Designing a minibinder against a family 2 glycosyl transferase

The target is a family 2 glycosyl transferase.

Target sequence: MPQDPLGTRRPRVPLTFIIPAYNEEAIVAANVDRLRCYLKDREITTYEMLLVSNGSTDRTVEIARASAAGRVDLTVIELPRRGVGRAFKAGMARAHYDRVVCLDLDLTIDLDFITAAAEGLDTADIVIGSKQTGGQQRSWIRRLASAAFIVCTRRLLHLTFTDYSIGAKAFRTASIRPYLPHLADQSAYILQLIAWGHRDGVAIAEIPVWCDDRRKSRFNLIHEGFYRFGSLFVLWLQERLCWRRGIDGR

Starting binder sequence: MSKEERKGLIIWTFLAYANEELVDLGYATPMDFFRMKELGAELGKTKSADEAVEIYKAFLREKGVKDEKLLEAYAEDLREFYEEVERRENR

Computed backbone of the complex, before any changes:
């Protein structure tokens, strides 16, 4: 009989999941169940899911609460406005466990990120997923824009990571708690956290993650590029002004 | 740089991040990033959070925001940030 490959090698690690959701009524019930099944299959039995609705106007919250009924593993946090950083901060304020995993509700990543990231938090304080896809480049302009962004993060912030945009991330709560009050309510929060943490010597690891890469409208890609470079400039300015060292006023 | 100029630049960083939400809601464009610099400079000259909030609400109405609950939510965001700026910069 083959050995149980997981039965004697993996200590149980309590995990908090922070799952932002905006107008996801079509998938919320199924994907909560899919995550529950994954965790059961991996014998992860001590966990909490914090589903954070950040401004949903459809039945997302209603269905999420139905999925939570009679269960202690799912808490639904309802926020009145959009803002992925706002959702992150709300989840972190409610998290009971030190190891936090952030996932998009659409679960388009390989869920084995969860176990890899939980293990990565043994030695790192922040684990970021680096997108691994089928490899086809859509256009040289997108490749150039991505390379330019990475070069800018190296030159302006001294960061060496290759992917700042994927939703799959994990944290040690105690290590990032001083930054939480200062994070943007919007998408820039993760770049802020990485940049401020890196400057302060917070241990940051990057692990590969496979992603079902469904492309958004080409129109949205131009707008998102503008946000990313604008956010980078703003973060650089905040560092020059010494504004966001806020845990002790430095 | 003057104290007012520094305050205006700090406020600009808040406004630039907030512009992401305004664009997502259809009230602004990414190019309003530069308009936010001018607004930040104006807010840097204000003497109170109340004054700054009224200027910001006027800007949001100009951009077409009509929902009073939404206006008050953005106003409260700015008030909290402005008061933190005053606390830290006047210490």
């Amino acid at each position: 009989m083959p050995q149980d490959p997981l039965g004697t090698r993996r200590p149980r690690v309590p995990l908090t999941f922070i799952i932002p959701a905006y107008n996801e009524e079509a998938i919320v019930a199924a994907n909560v169940d899919r995550l529950r099944c994954y965790l059961k299959d991996r014998e992860i039995t001590t966990y909490e899911m914090l589903l954070v609705s950040n401004g949903s106007t459809d039945r997302t919250v209603e269905i999420a609460r139905a999925s939570a009924a009679g269960r202690v593993d799912l808490t639904v946090i309802e926020l009145p406005r959009r803002g992925v950083g706002r959702a992150f901060k709300a989840g972190m304020a409610r998290a009971h466990y030190d190891r936090v995993v952030c996932l998009d509700l659409d679960l388009t990543i390989d869920l084995d990120f969860i176990t890899a990231a939980a293990e990565g938090l043994d030695t790192a304080d922040i684990v970021i997923g680096s997108k691994q896809t089928g490899g086809q480049q859509r256009s040289w302009i997108r490749r150039l824009a991505s390379a330019a962004f990475i070069v800018c993060t190296r030159r302006l912030l001294h960061l060496t990571f290759t992917d700042y945009s994927i939703g799959a991330k994990a944290f040690r709560t105690a290590s990032i708690r001083p930054y939480l009050p200062h994070l943007a309510d919007q998408s820039a929060y993760i770049l802020q956290l990485i940049a401020w943490g890196h400057r302060d010597g917070v241990a940051i690891a990057e692990i590969p993650v496979w992603c079902d890469d469904r492309r958004k409208s080409r129109f949205n890609l131009i707008h998102e590029g503008f946000y990313r470079f604008g956010s980078l400039f703003v973060l650089w300015l905040q560092e020059r002004l010494c504004w966001r060292r806020g845990i002790d006023g430095r | 740089m003057s104290k007012e100029e520094r305050k205006g630049l700090i406020i600009w960083t808040f406004l630039a991040y907030a512009n992401e939400e305004l664009v997502d809601l259809g009230y602004a464009t990414p190019m309003d990033f530069f308009r936010m610099k001018e607004l930040g400079a104006e807010l840097g000259k204000t003497k109170s959070a109340d004054e700054a909030v009224e200027i910001y609400k006027a800007f949001l109405r100009e951009k077409g925001v009509k929902d009073e609950k939404l206006l008050e939510a953005y106003a409260e965001d700015l008030r909290e940030f402005y008061e933190e700026v005053e606390r830290r910069e006047n210490r």

All structures and binding outcomes here are computed predictions, not laboratory measurements.

The first variant carries T13Y. Thr13, in the binder's first helix, rests against target Val234, Leu237 and Gln238 and hydrogen bonds to Gln238. Computationally, the variant binds far less favorably than the starting design, which remains the incumbent, or best design so far. Tyr13 keeps the hydrogen bond but leaves Leu237 and reaches target Trp243 and Arg245, while binder Glu21 loses target Gln186. The large ring may disturb the seating of the helix.

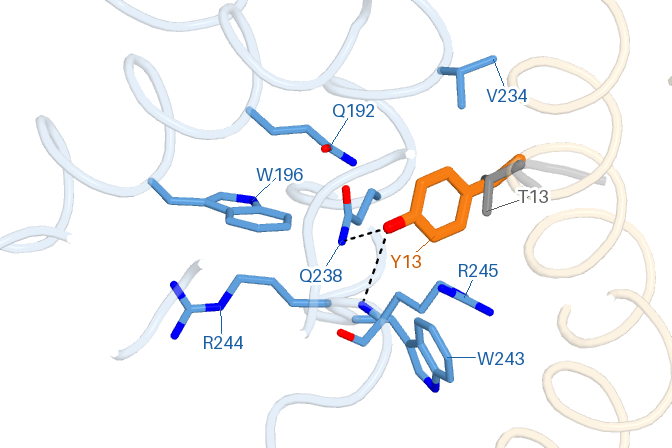
T13Y, with the old side chain in gray, the new one in orange and target residues, including Val234, Gln238 and Trp243, in blue. These views use one predicted model apiece and draw its polar contacts as dashes; a bond that most other predictions lack is treated as absent in the text.

Y17N replaces a first-helix tyrosine that contacts target Ala184, Ala188, Ser231 and Val234 and hydrogen bonds to Gln192. This variant should bind about as well as the incumbent, and it is not kept. Asn17 only grazes the same area, suggesting that the ring contributes less than its contacts imply.

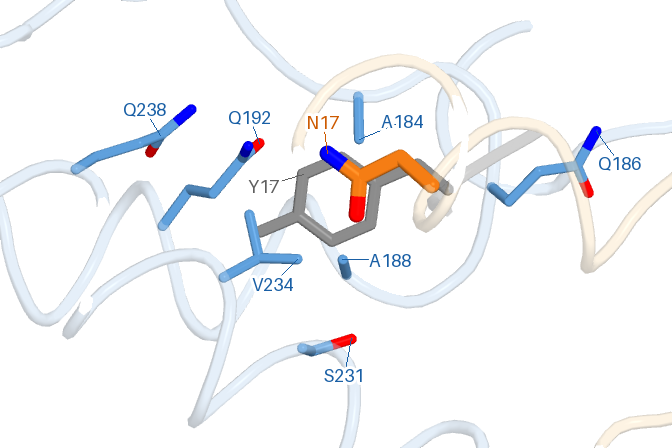
Y17N beside target Ala184, Ala188, Gln192 and Val234.

Y74M alters a fourth-helix residue that just brushes target Arg81. With this change, affinity will probably increase, and the variant becomes the incumbent. Met74 has equally little contact with Arg81. Binder Leu70 now meets that arginine and binder Glu84 forms a salt bridge with target Arg245, but other contacts vanish, so the gain has no clear explanation.

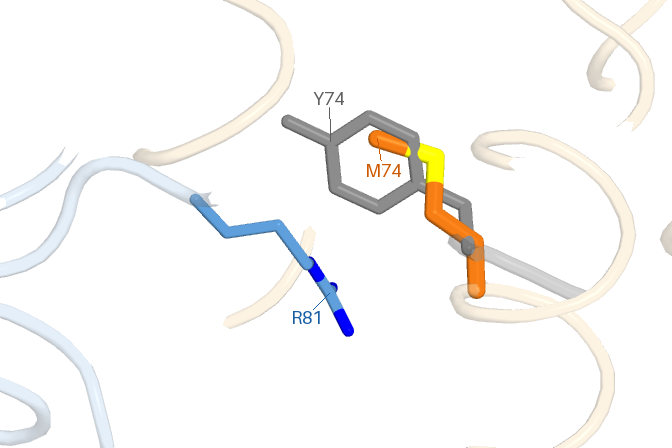
Y74M near target Arg81.

Y17E returns to the tyrosine, which still touches target Ala184, Ala188, Val234 and Gln192. In this binder, the change is predicted to boost binding, and it is carried forward. Glu17 lies against Ala184 and hydrogen bonds to the backbone of target Asp185. That bond, which asparagine does not make, may outweigh the cost of bringing two negative side chains close.

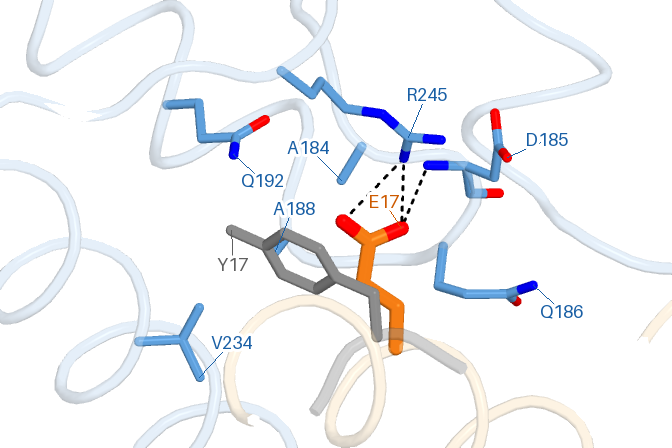
Y17E with target Ala184, Asp185, Gln192 and Arg245.

The next variant combines E21A, F33L and R88L. Glu21, in the first helix, forms salt bridges with target Arg81 and Arg86. Phe33, in the second, touches target Gly230 and Phe233. Arg88, in the fourth, lies along target Trp243, Ile247 and Asp248 and bonds to the Arg244 backbone. Modelled binding is far worse than that of the incumbent, which stays. Ala21 has no stable partner, Leu33 retains only Phe233, and Leu88 skims the target loop. The lost salt bridges are a plausible cause, but the three effects cannot be separated.

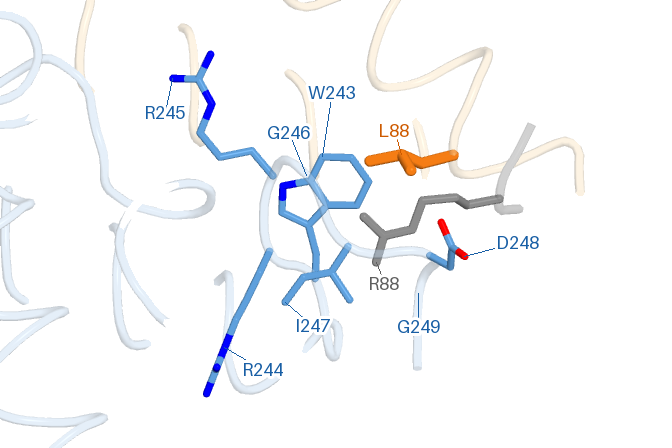
R88L along the target stretch from Trp243 to Gly249.

E21D shortens the side chain that pairs with target Arg81 and Arg86 while preserving its charge. The binder's predicted hold loosens, so Glu21 stays. Asp21 pairs with target Arg81 and Arg82 instead, and binder Asp24 loses its backbone hydrogen bond to Arg82. Charge alone seems insufficient: glutamate's extra carbon probably supplies the reach to Arg86.

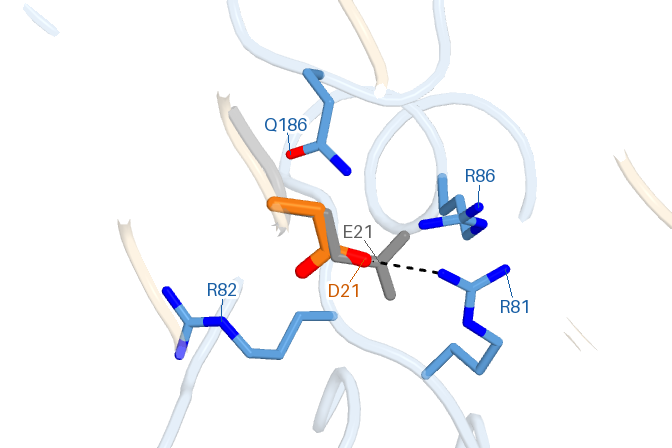
E21D among target Arg81, Arg82 and Arg86.

A16Y, F33L and R88K come together. Ala16, in the first helix, scarcely reaches target Val234. Binder Phe33 meets target Gly230 and Phe233, and binder Arg88 lies along the target's Trp243 loop. Computationally, this variant binds more favorably than the incumbent, and all three changes are kept. Tyr16 fits against target Tyr227, Gly230, Ser231 and Val234, hydrogen bonding to the Ser231 side chain and the backbone of Tyr227 and Ser231. Leu33 moves to target Phe226, and Lys88 keeps the Trp243 contact and Arg244 backbone bond. The tyrosine appears to fill unused space, though this variant alone cannot assign credit.

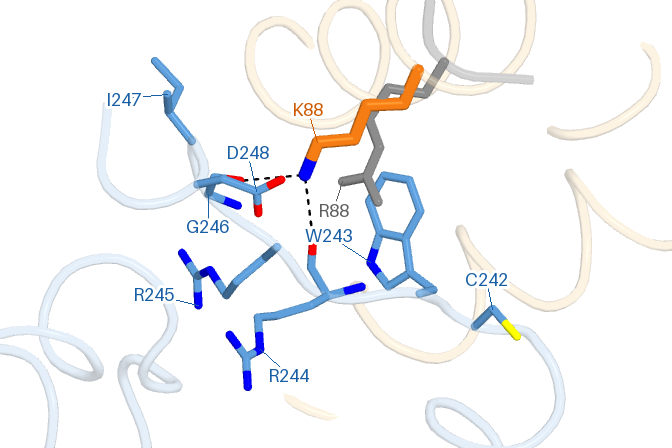
R88K beside target Trp243, Arg244, Ile247 and Asp248.

D24E lengthens a first-helix residue that leans on target Arg82 and forms a salt bridge with it. The variant should bind about as well as the incumbent, which retains Asp24. Glu24 makes the same contacts, perhaps because a flexible arginine in a loop can accommodate either length.

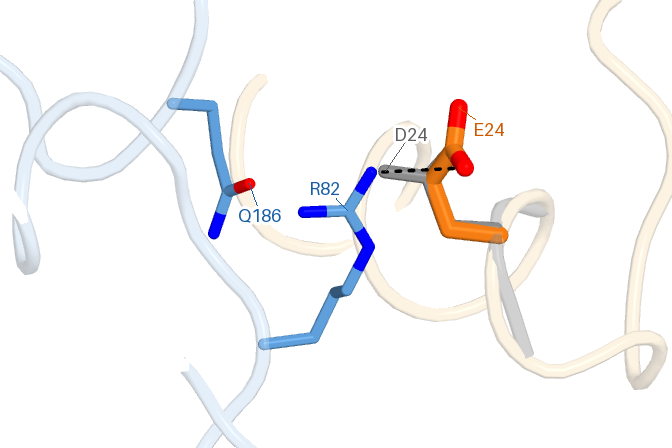
D24E with target Arg82 and Gln186.

E20L, E21K and E84W replace three binder glutamates. Glu20, in the first helix, contacts target Gln186, Ser187 and Tyr227, hydrogen bonding to both the backbone and side chain of Ser187. Glu21 pairs with target Arg81 and Arg86. Glu84, in the fourth helix, touches target Trp243 and Arg245 and bonds to the Gly246 backbone. Affinity will probably fall sharply, and the changes are dropped. The prediction gives no reliable placement for this binder, so its contacts are unknown. Leucine's side chain cannot hydrogen bond, and lysine would face positive arginines, but any of the changes could contribute.

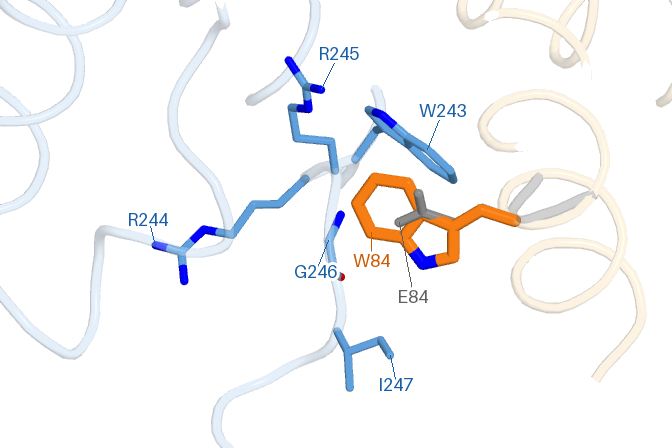
E84W, laid onto the incumbent's pose, near target Trp243, Arg245 and Gly246.

Y16A removes the ring that lies against the target helix from Tyr227 to Val234. The change is predicted to reduce binding, so Tyr16 stays. Ala16 again hardly reaches Val234, and hydrogen bonds from binder Thr13 to target Gln238 and from binder Asn19 to target Tyr227 disappear. Because Leu33 and Lys88 remain in the binder, this comparison isolates a contribution from the tyrosine.

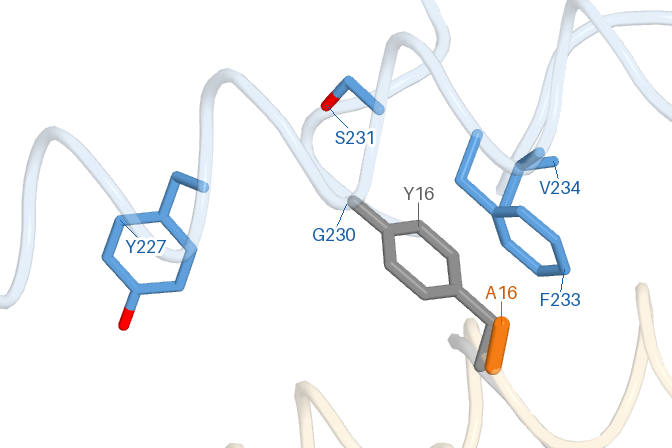
Y16A facing target Tyr227, Gly230, Ser231 and Val234.

Y16L, E17Q and N19L all fall in the first helix. Tyr16 bonds to target Tyr227 and Ser231, and Asn19 also bonds to Tyr227. Glu17 contacts target Ala184 through Gln186 and by now forms a salt bridge with target Arg245. Computed binding is worse than that of the incumbent, which stands. Leu16 touches target Phe233 and Val234, Gln17 touches Val234, and Leu19 meets target Phe226. These nonpolar contacts apparently do not make up for the lost polar ones.

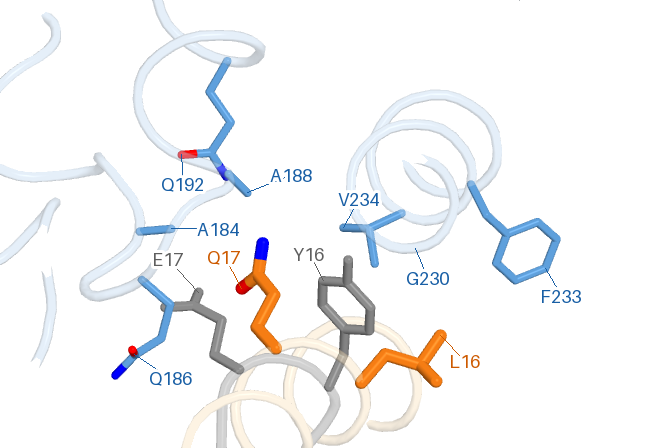
Y16L and E17Q with target Ala184, Gln186, Phe233 and Val234.

E20M, K88M and R91M introduce methionines. Binder Glu20 bonds to target Ser187, Lys88 engages target Trp243 and Arg244, and the terminal Arg91 sits near the like-charged target Arg250. The modelled hold loosens greatly, and the variant is set aside. Met20 touches only target Tyr227, Met88 lies against target Trp243, Arg244 and Ile247, and Met91 finds no lasting contact. Binder Glu17 also loses its backbone bond and salt bridge. Both variants that replace Glu20 fare far worse, which points to its Ser187 bonds without proving their role.

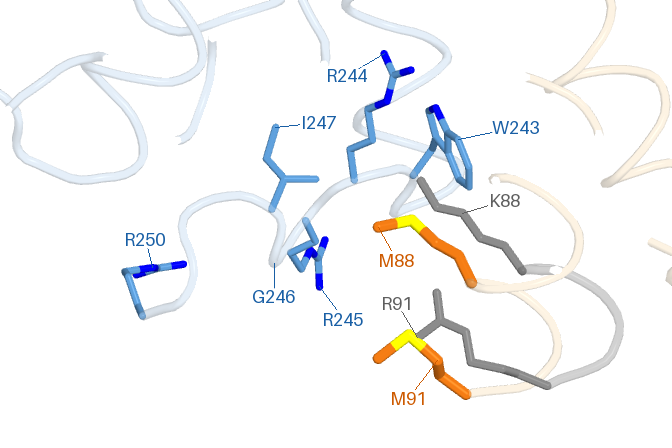
K88M and R91M near target Trp243, Arg244, Ile247 and Arg250.

Another variant joins T13A, E17Y and D24E. Binder Thr13 touches target Val234 and bonds to Gln238, Glu17 engages target Asp185 and Arg245, and Asp24 pairs with target Arg82. Computationally, it binds less favorably than the incumbent and is not kept. Ala13 touches Gln238 without a hydrogen bond, Tyr17 trades glutamate's polar partners for target Gln192, and Glu24 contacts Arg82 without a salt bridge. Since D24E alone makes little difference, positions 13 and 17 are the likelier causes.

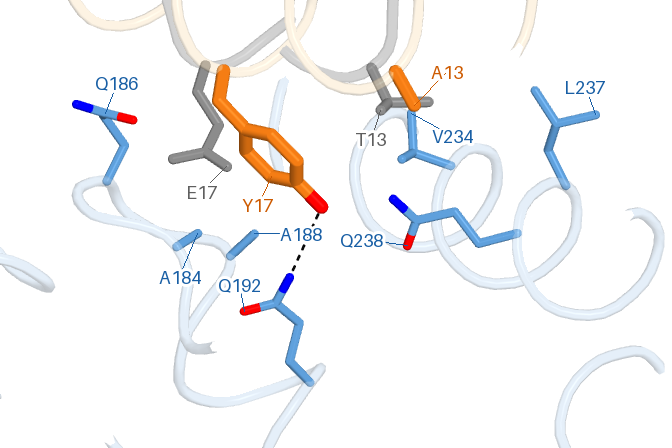
E17Y and T13A with target Ala184, Gln192, Val234 and Gln238.

Y16I, K88F and E89I replace the binder tyrosine bonded to target Tyr227 and Ser231, the lysine bonded to target Arg244, and a fourth-helix glutamate that grazes target Trp243. This variant should bind less tightly than the incumbent, which stays. Ile16 meets target Phe233 and Val234, Phe88 meets target Cys242 and Trp243, and Ile89 has no consistent partner. Lost hydrogen bonds at positions 16 and 88, and at neighboring binder Glu17, may together explain the decline.

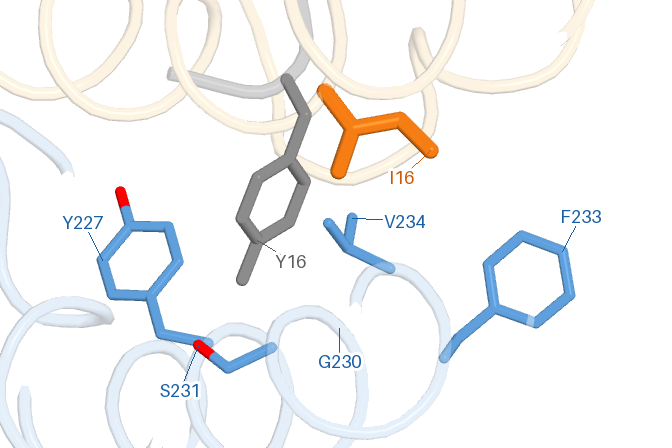
Y16I beside target Tyr227, Ser231, Phe233 and Val234.

The best design carries A16Y, Y17E, F33L, Y74M and R88K, and is predicted to bind far better than the start.

Its sequence: MSKEERKGLIIWTFLYEANEELVDLGYATPMDLFRMKELGAELGKTKSADEAVEIYKAFLREKGVKDEKLLEAMAEDLREFYEEVERKENR

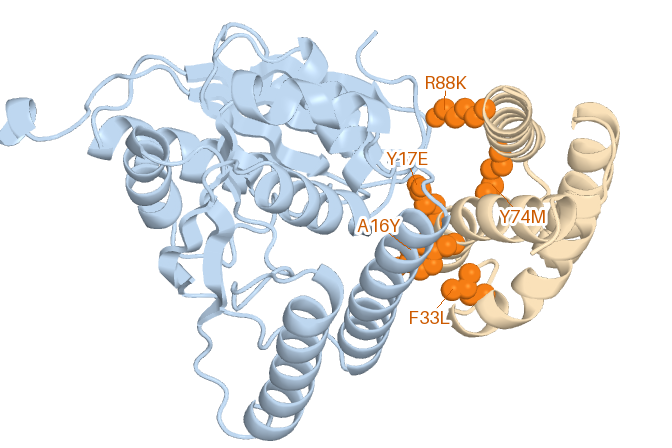
The whole final complex, with the target in pale blue, the binder in pale orange and side chains that differ from the start as orange spheres.

The predictions favor a binder whose first helix combines close packing with well-placed polar groups. Single changes support tyrosine at 16 against target Tyr227 and Ser231, glutamate at 17 by the target's Asp185 backbone, and glutamate at 21 reaching target Arg81 and Arg86. They also favor compact threonine over tyrosine at 13 and, for unclear reasons, methionine over tyrosine at 74. Either acid serves at 24. Glutamate at 20, bonded to target Ser187, looks important, though that evidence comes from combined changes.

Around this core, binder Trp12, Pro30, Leu33 and Phe34 cover the target's nonpolar helical surface, binder Asp77 pairs with Arg81 and Arg86, and binder Ile10, Phe81, Glu84, Val85 and Lys88 surround target Trp243, although none of these is tested alone. The predictions disfavor shrinking position 16 to alanine, shortening the acid at 21, and combinations that remove its negative charge or exchange hydrogen-bonding side chains for purely hydrophobic ones.